# Nanobody variants against a Chloroflexota ester cyclase

The surface that this nanobody covered on a Chloroflexota ester cyclase was largely hydrophobic, built from helices, short stretches of strand and loops rich in methionine, leucine and phenylalanine. All structures and binding effects described here were computed, not measured.

Target sequence: MFDLPHSSGAEAVSLEENKAVVRRYREIYNTNQLDQLGEVLAADFTPHTLLPNVPRTLEGIKMVHQGTLAAFPDLRTTTEDLIAEGDKVAERWTQNMTHTGIAMFGAPAGSGKKIKTTGISIYRIANGKIVEHWANMDFVSVLQQIGAMPSPG

Starting nanobody: EVQLVESGGGLVQPGGSLRLSCAASRFTIIDYTMYWVRQAPGKGLEWVSEIKAKSGTTKYPDSVKGRFTISRDNAKNTLYLQMNSLRPEDTAVYYCAAVPSADDPFYMYPPYYRGQGTLVTVSS

Computed backbone of the complex, before any changes:
């Protein structure tokens, strides 16, 4: 019999534990319980994918999230896939939101535009907490749906 | 360290009035589009007024138009919300907020600055 790649029982538990950390982070994000982020983010947590002048810290993430909710109070991010290997988790997600709040992306306050977009985040986990975070999303689609950029036509 | 401090909240009866204040420090409010937003218990955030950077053009959602007036005193670096004809559904924590720049590139979600809020309760 050929040997097949397999995970040990301890490795499989660790990968599932890492996914659970990301699921808890997503739950905190979706319910706006930002005072609980310390459960899943390390003290030296570094978010890499932010505008240049935003602090690469927990406070920077909070400022961005609060602003996003002020523009899109019904924002919901749904996890579509979680893939774990080594100390990393990749999350494929979908965001649905309606622009009922403050002005954003060149659209006037309360434009009423409905937006669906997608993205991928990568999390590095150490000692049961997220220590680094990267994300990329389809912002061109957001700009088109909110009316700040023409759709191809 | 931009700081926004709201005050003037309290208990008021239906039909009453309140004036909220928001003192800003470490930035100049005329350079920012400023907002009042509120959150009722168990509800999402709702914007209730906007005053545009520089021009001072104001905007309101239909739920408060005609009852609420946003204004600013540039010399005192202070934002105000005059709330008249208050209703029980106006009960919420009210926050003032600044959007940092209208000129920023549109390729990521931007930050915004918000105070800790002031509670307004409209009840008999």
């Amino acid at each position: 019999m050929f040997d097949l790649p397999h995970s040990s029982g301890a490795e499989a538990v660790s990968l599932e534990e890492n996914k659970a950390v990301v699921r808890r982070y997503r739950e905190i994000y979706n319910t706006n319980q930002l005072d609980q982020l310390g459960e899943v983010l390390a003290a030296d947590f570094t978010p890499h994918t932010l505008l240049p002048n935003v602090p690469r810290t927990l406070e920077g993430i909070k400022m961005v999230h609060q602003g996003t909710l002020a523009a899109f109070p019904d924002l919901r991010t749904t996890t579509e896939d979680l893939i774990a290997e080594g100390d990393k988790v990749a999350e494929r997600w979908t965001q649905n939101m309606t622009h009922t709040g403050i002005a954003m992306f060149g659209a006037p306050a309360g434009s009423g535009k409905k937006i669906k977009t997608t993205g991928i985040s990568i999390y590095r986990i150490a000692n049961g907490k997220i220590v680094e975070h990267w994300a990329n999303m389809d912002f061109v689609s957001v700009l088109q749906q909110i009316g700040a950029m023409p759709s191809p036509g | 360290e931009v700081q926004l401090v709201e005050s003037g909240g309290g208990l008021v009866q239906p039909g009453g009035s309140l004036r909220l204040s928001c003192a800003a420090s470490r930035f100049t409010i005329i350079d920012y589009t400023m907002y009042w937003v509120r959150q009722a218990p168990g509800k999402g955030l709702e914007w209730v007024s906007e005053i545009k950077a520089k021009s001072g053009t104001t905007k309101y959602p239909d739920s408060v138009k005609g009852r609420f007036t946003i204004s600013r005193d540039n010399a005192k670096n202070t934002l105000y919300l005059q709330m008249n004809s208050l209703r029980p559904e106006d009960t919420a924590v009210y926050y003032c907020a600044a959007v940092p720049s209208a000129d920023d590139p549109f390729y990521m979600y931007p930050p915004y600055y918000r105070g800790q809020g002031t509670l307004v309760t409209v009840s008999s």

Numbering runs sequentially along each chain, not by an antibody scheme. At the start, the binder's CDR3 loop, from Phe106 to Tyr113, lay across target residues including Leu51, Met63, Phe105 and Phe139. Binder Tyr35, Trp47 and Lys59 met the target segment from Thr100 to Ala109, while framework Leu45 rested on target Leu69 and Ala70.

## 1. Glu50→Arg

Glu50→Arg, in the binder's CDR2, made predicted binding weaker than at the start. The glutamate had only grazed target Ala103 and Ala109. The variant could not be placed reliably, so a poor fit for the longer, positive side chain was only a possibility.

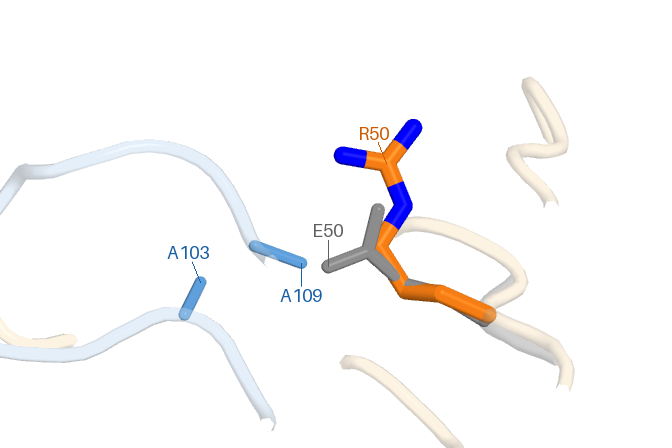
Glu50→Arg, with the old side chain in gray, the new one in orange, and target Ala103 and Ala109 in blue. Dashes in these pictures mark polar contacts in a single prediction; the text goes by what most predictions agree on, which may be fewer bonds.

## 2. Tyr112→Ser

With Tyr112→Ser in CDR3, the modelled interaction got stronger, and the variant became the running best. Serine kept the backbone hydrogen bond to target Met63 but gave up the ring's contacts with target Gln66, Gly67 and Ala70. Binder Met108 and Tyr109 also lost some packing. These losses did not explain the gain, though a small residue may have sat more easily against the helix.

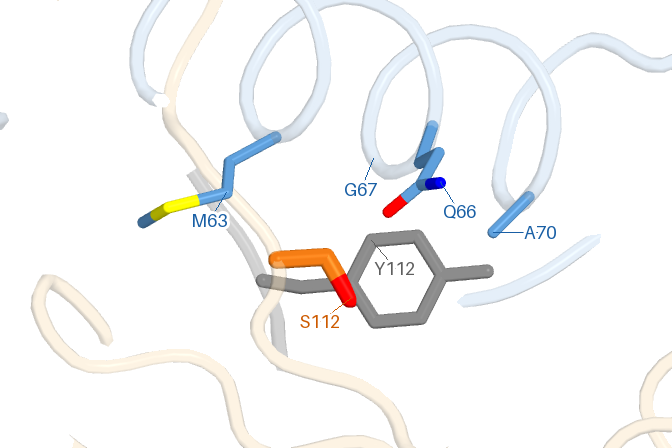
Tyr112→Ser beside target Met63, Gln66, Gly67 and Ala70.

## 3. Met108→Leu and Pro111→Ser

The CDR3 edits Met108→Leu and Pro111→Ser weakened predicted binding. Met108 had no stable partner in the running best, whereas Pro111 lay against target Val54 and Met63. A polar serine may have suited that patch poorly, but the variant's pose was uncertain and neither edit was tested alone.

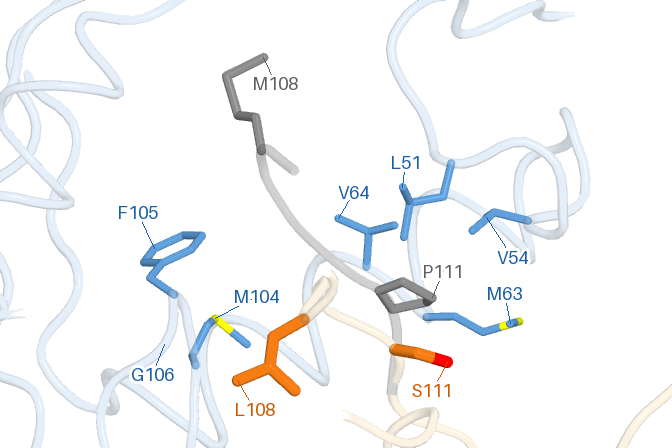
Met108→Leu and Pro111→Ser laid onto the earlier pose, near target Leu51, Val54, Met63 and Phe105.

## 4. Pro100→Gly

After Pro100→Gly in CDR3, predicted binding was weaker. The proline had made no lasting target contact, and the variant had no dependable pose. Exchanging a rigid residue for a very flexible one may have loosened the loop.

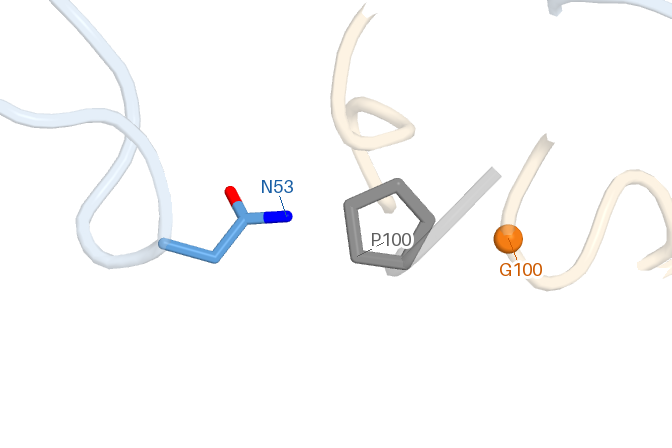
Pro100→Gly near target Asn53.

## 5. Glu50→Met and Pro100→Gln

Pairing Glu50→Met in CDR2 with Pro100→Gln in CDR3 made the modelled interaction far weaker. Neither original residue had much contact with the target, and no clear pose emerged. Both may have supported the binder's own shape, though the loss could not be divided between them.

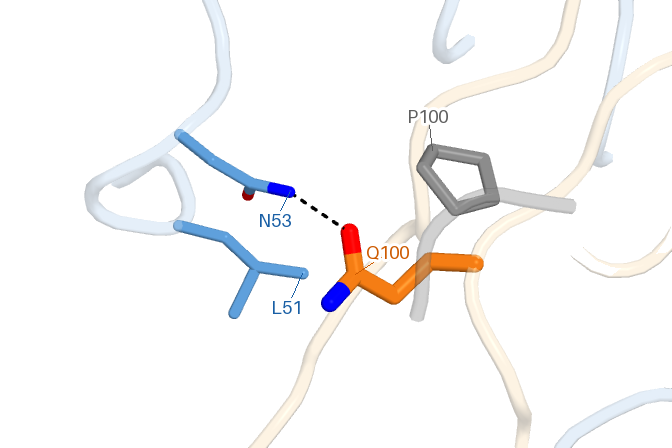
Pro100→Gln with target Leu51 and Asn53.

## 6. Tyr107→Lys

Tyr107→Lys in CDR3 left predicted binding about the same and was not kept. The tyrosine had leaned on target Leu51, while lysine found no steady partner, and binder Pro105 gained contact with target Ala148. The ring's contact thus appeared dispensable or easily offset.

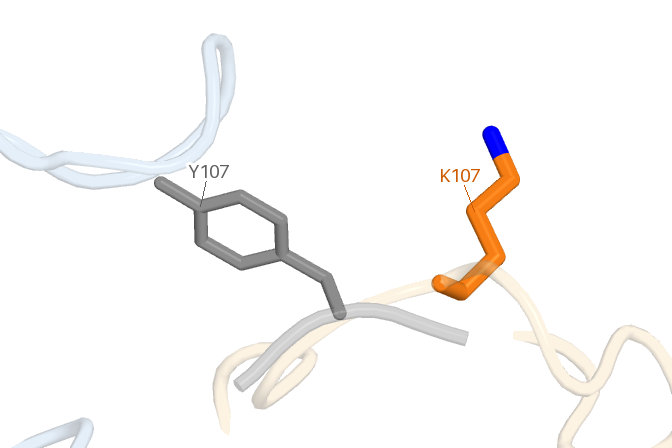
Tyr107→Lys, with the old binder laid onto the new pose.

## 7. Glu50→Leu and Phe106→Ile

This step combined Glu50→Leu in CDR2 with Phe106→Ile in CDR3, and predicted binding was much weaker. Binder Phe106 had nestled against target Phe139 and Leu143, which a shorter, branched side chain might not reach. The variant's placement was unreliable, however, and losing Glu50 could also have contributed.

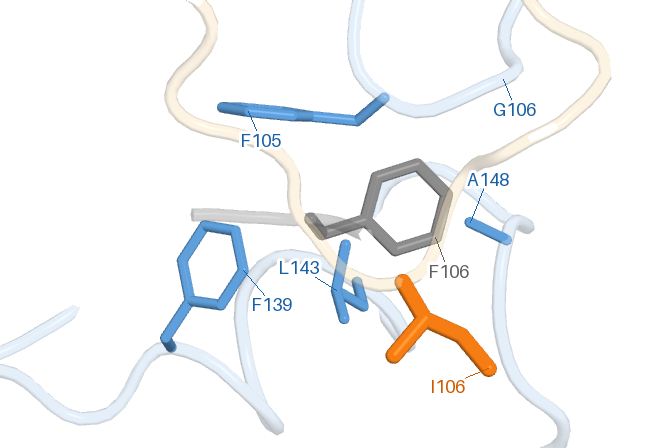
Phe106→Ile among target Phe105, Phe139, Leu143 and Ala148.

## 8. Met108→Pro

Met108→Pro in CDR3 made predicted binding far stronger and joined Ser112 in the running best. Where methionine had lacked a stable contact, proline fitted against target Leu51 and Phe139. Binder Ala102 gained a backbone hydrogen bond to target Phe105, and binder Val99 and Ser112 reached target Ile102 and Gln66, respectively, although binder Phe106 left target Leu143. Proline restricts the backbone, so it may have held the whole loop in a better-fitting shape.

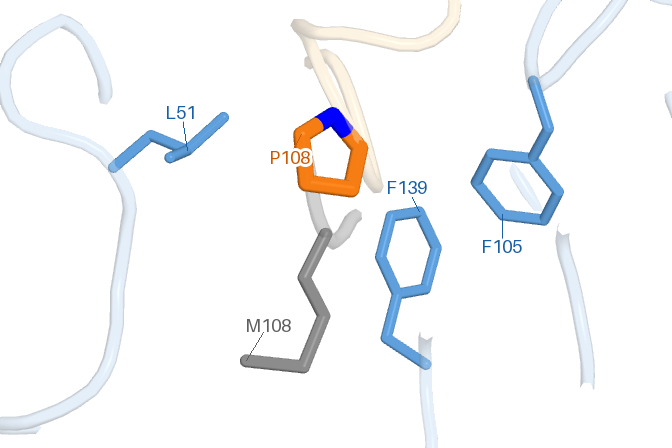
Met108→Pro with target Leu51, Phe105 and Phe139, the old binder laid onto the new pose.

## 9. Tyr107→Asp

With Tyr107→Asp in CDR3, the modelled interaction got weaker. Aspartate still touched target Leu51, as tyrosine had, and binder Ala102 added a backbone hydrogen bond to target Gly106. A charge against leucine may have been costly, but the contacts gave no clear explanation.

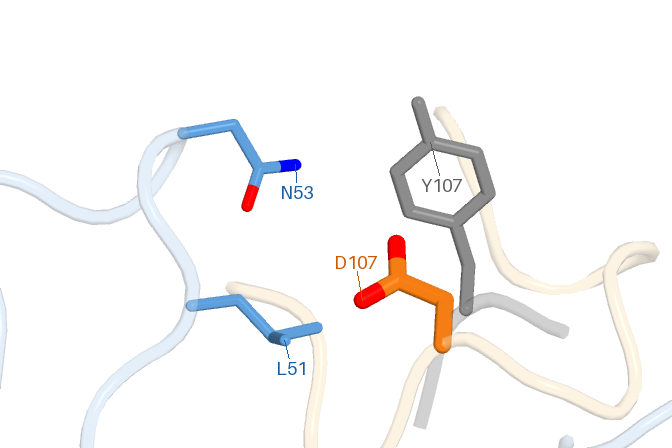
Tyr107→Asp beside target Leu51 and Asn53.

## 10. Ala102→Trp

Ala102→Trp in CDR3 weakened predicted binding greatly. The alanine's backbone had hydrogen-bonded to those of target Met104 and Phe105. The variant could not be positioned with confidence, but such close pairing probably left little room for an indole ring.

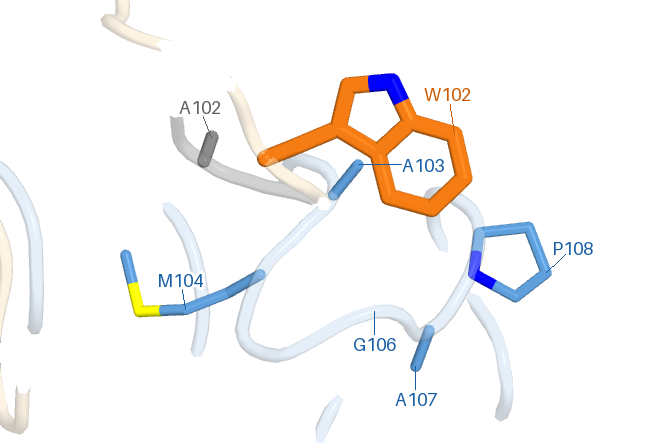
Ala102→Trp near target Ala103, Met104, Gly106 and Pro108.

## 11. Ala102→Ile

At the same binder position, Ala102→Ile made the modelled interaction far weaker. No trustworthy pose showed whether the backbone bonds survived. Isoleucine branches close to the main chain and may have crowded them.

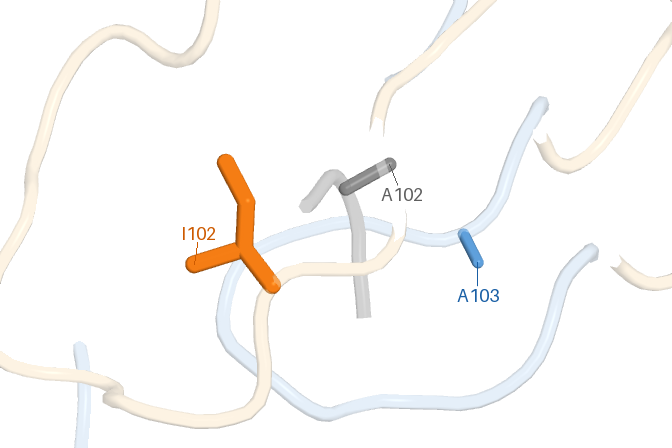
Ala102→Ile laid onto the earlier pose, beside target Ala103.

## 12. Pro108→Met and Pro111→Gly

When Pro108→Met and Pro111→Gly were made together in CDR3, predicted binding was much weaker. The first proline had covered target Leu51 and Phe139, and the second target Val54 and Met63. The new pose was unresolved. Because this reversed step 8, the glycine's separate cost remained unknown.

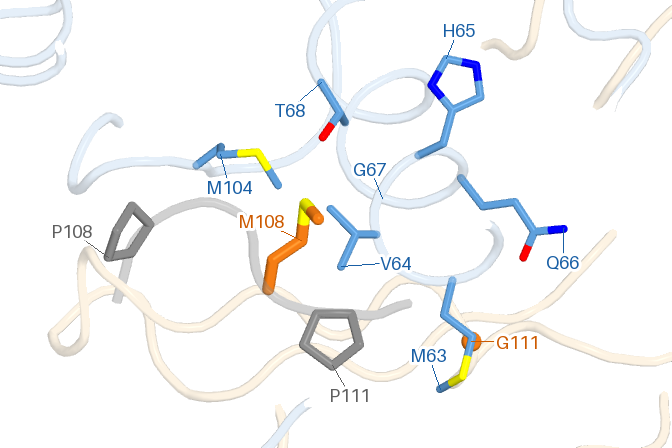
Pro108→Met and Pro111→Gly laid onto the earlier pose, with target Met63 to Thr68 and Met104.

## 13. Ile29→Val and Tyr107→Asp

Ile29→Val in CDR1 and Tyr107→Asp in CDR3 together strengthened predicted binding, and both entered the running best. Aspartate only brushed target Leu51, Phe105 and Phe139, where tyrosine had rested on Leu51. Binder Ala102 gained packing against target Met104, binder Tyr109 traded target Phe105 for Leu50 and Val64, and binder Pro105 and Pro108 lost contact with target Gly106 and Leu51, respectively.

Aspartate alone had been unfavorable in step 9, which pointed to Val29, by itself or in combination. Neither residue at position 29 held a target contact, so its effect was presumably indirect.

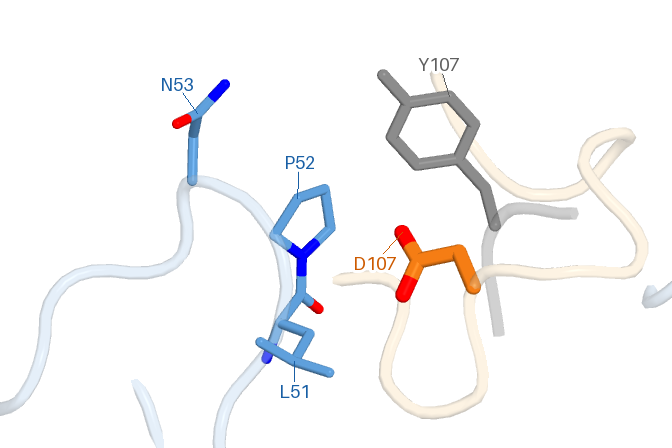
Tyr107→Asp with target Leu51, Pro52 and Asn53.

## 14. Tyr113→Val

Following Tyr113→Val in CDR3, the modelled interaction got far weaker. The tyrosine had lain against target Met63, and aromatic rings generally pair well with methionine. Valine may have been too short to substitute, though no reliable pose confirmed this.

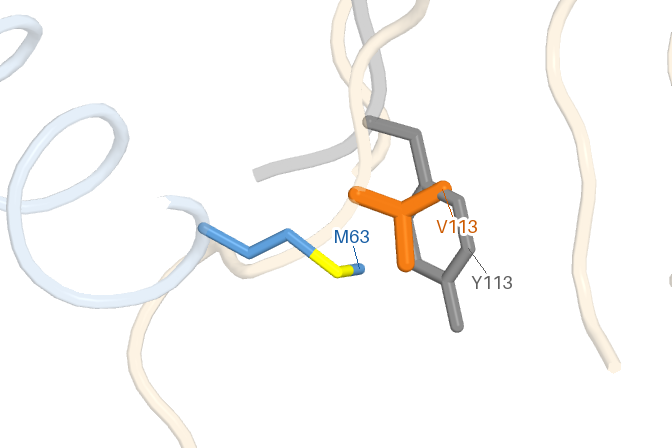
Tyr113→Val beside target Met63.

## 15. Pro110→Leu

Pro110→Leu in CDR3 left predicted binding much weaker. Proline had sat against target Met104 and Phe105, and the variant had no convincing placement. Since leucine is also hydrophobic, the ring's compactness or rigidity probably mattered.

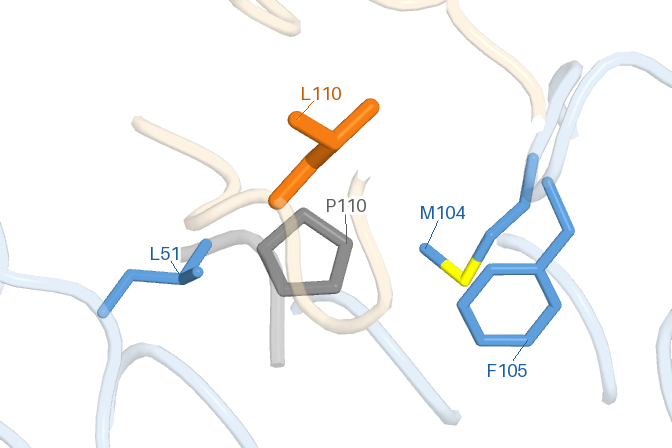
Pro110→Leu among target Leu51, Met104 and Phe105.

## 16. Ala102→Gly

The CDR3 edit Ala102→Gly sharply weakened the modelled interaction. Glycine kept neither the packing against target Met104 nor the backbone bond to target Phe105. Binder Val99, Tyr109 and Arg114 also lost their respective contacts with target Ile102, Leu50 and Gln66. Taken with steps 10 and 11, this suggested that alanine steadied the backbone without crowding it.

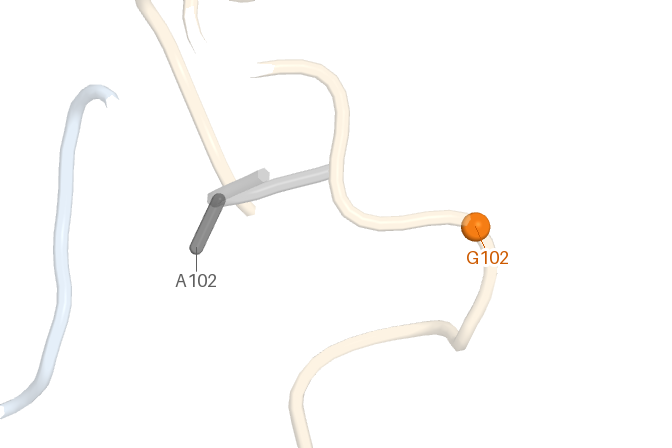
Ala102→Gly, with the old binder laid onto the new pose.

## 17. Lys59→Tyr and Pro111→Tyr

With Lys59→Tyr in CDR2 and Pro111→Tyr in CDR3, predicted binding was far weaker. Tyr59 lost the lysine's hydrogen bond to the backbone of target Ala109, while Tyr111 kept target Val54 and Met63 and added Val64. New hydrogen bonds formed elsewhere, but binder Ala102 came away from target Met104 and Phe105. The losses apparently outweighed the gains, and either edit could have been responsible.

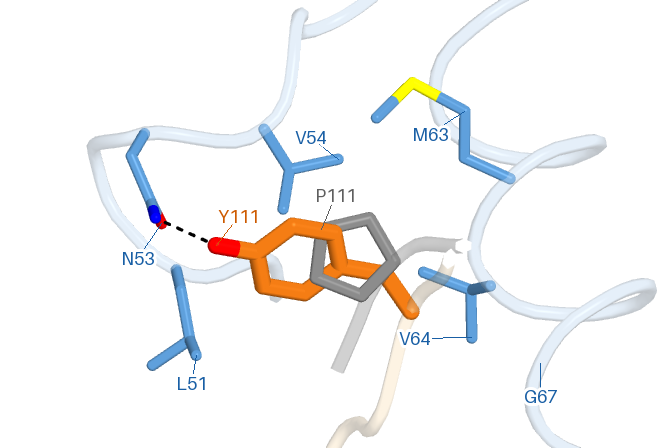
Pro111→Tyr near target Val54, Met63 and Val64.

## 18. Tyr35→Trp and Ser112→His

Tyr35→Trp in CDR1 and Ser112→His in CDR3 made the modelled interaction much weaker. Tyr35 had touched target Ile102 and hydrogen-bonded to the backbone of target Ala103, while Ser112 had engaged target Met63 and Gln66. Both edits removed a hydroxyl and added bulk, but the pose was uncertain and their effects could not be separated.

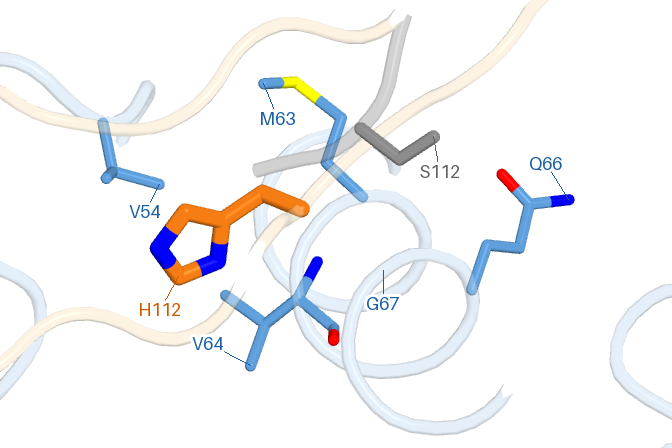
Ser112→His beside target Met63, Gln66 and Gly67.

## The best design and what the target favors

The best design came from step 13 and carried Ile29→Val, Tyr107→Asp, Met108→Pro and Tyr112→Ser. Its predicted binding was far stronger than that of the start, and its interface was modelled with moderate confidence.

Final nanobody: EVQLVESGGGLVQPGGSLRLSCAASRFTVIDYTMYWVRQAPGKGLEWVSEIKAKSGTTKYPDSVKGRFTISRDNAKNTLYLQMNSLRPEDTAVYYCAAVPSADDPFDPYPPSYRGQGTLVTVSS

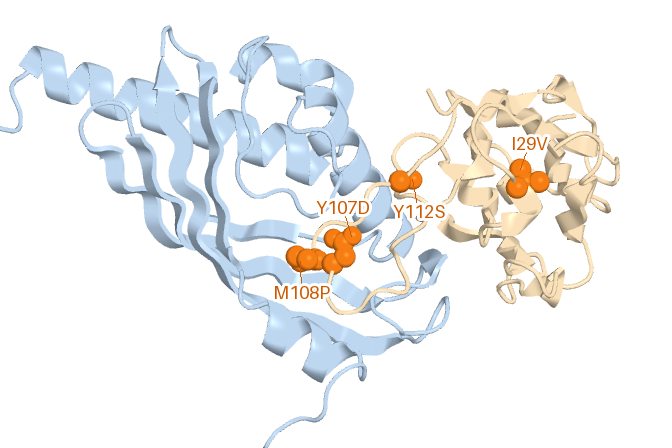
The final complex, with the target in pale blue, the binder in pale orange and the side chains that differ from the start as orange spheres.

The predictions favored a compact, proline-rich CDR3 against the hydrophobic surface: Pro108 on target Phe139, Pro110 on target Met104 and Phe105, and Pro111 on target Val54 and Met63. They also favored alanine at binder position 102 for backbone pairing with target Phe105, a small serine at 112, and an aromatic ring at 113 against target Met63. Binder Tyr35 and Lys59 supplied hydrogen bonds but were changed only alongside other edits, while binder Leu45, Trp47, Val99, Tyr109 and Arg114 supplied packing and were never varied.

Aspartate at binder position 107 was favored only together with Val29. The predictions argued against bulk or glycine at 102, against replacing the prolines at 100, 108, 110 and probably 111, and against treating a residue such as Glu50 as free to change merely because it hardly met the target.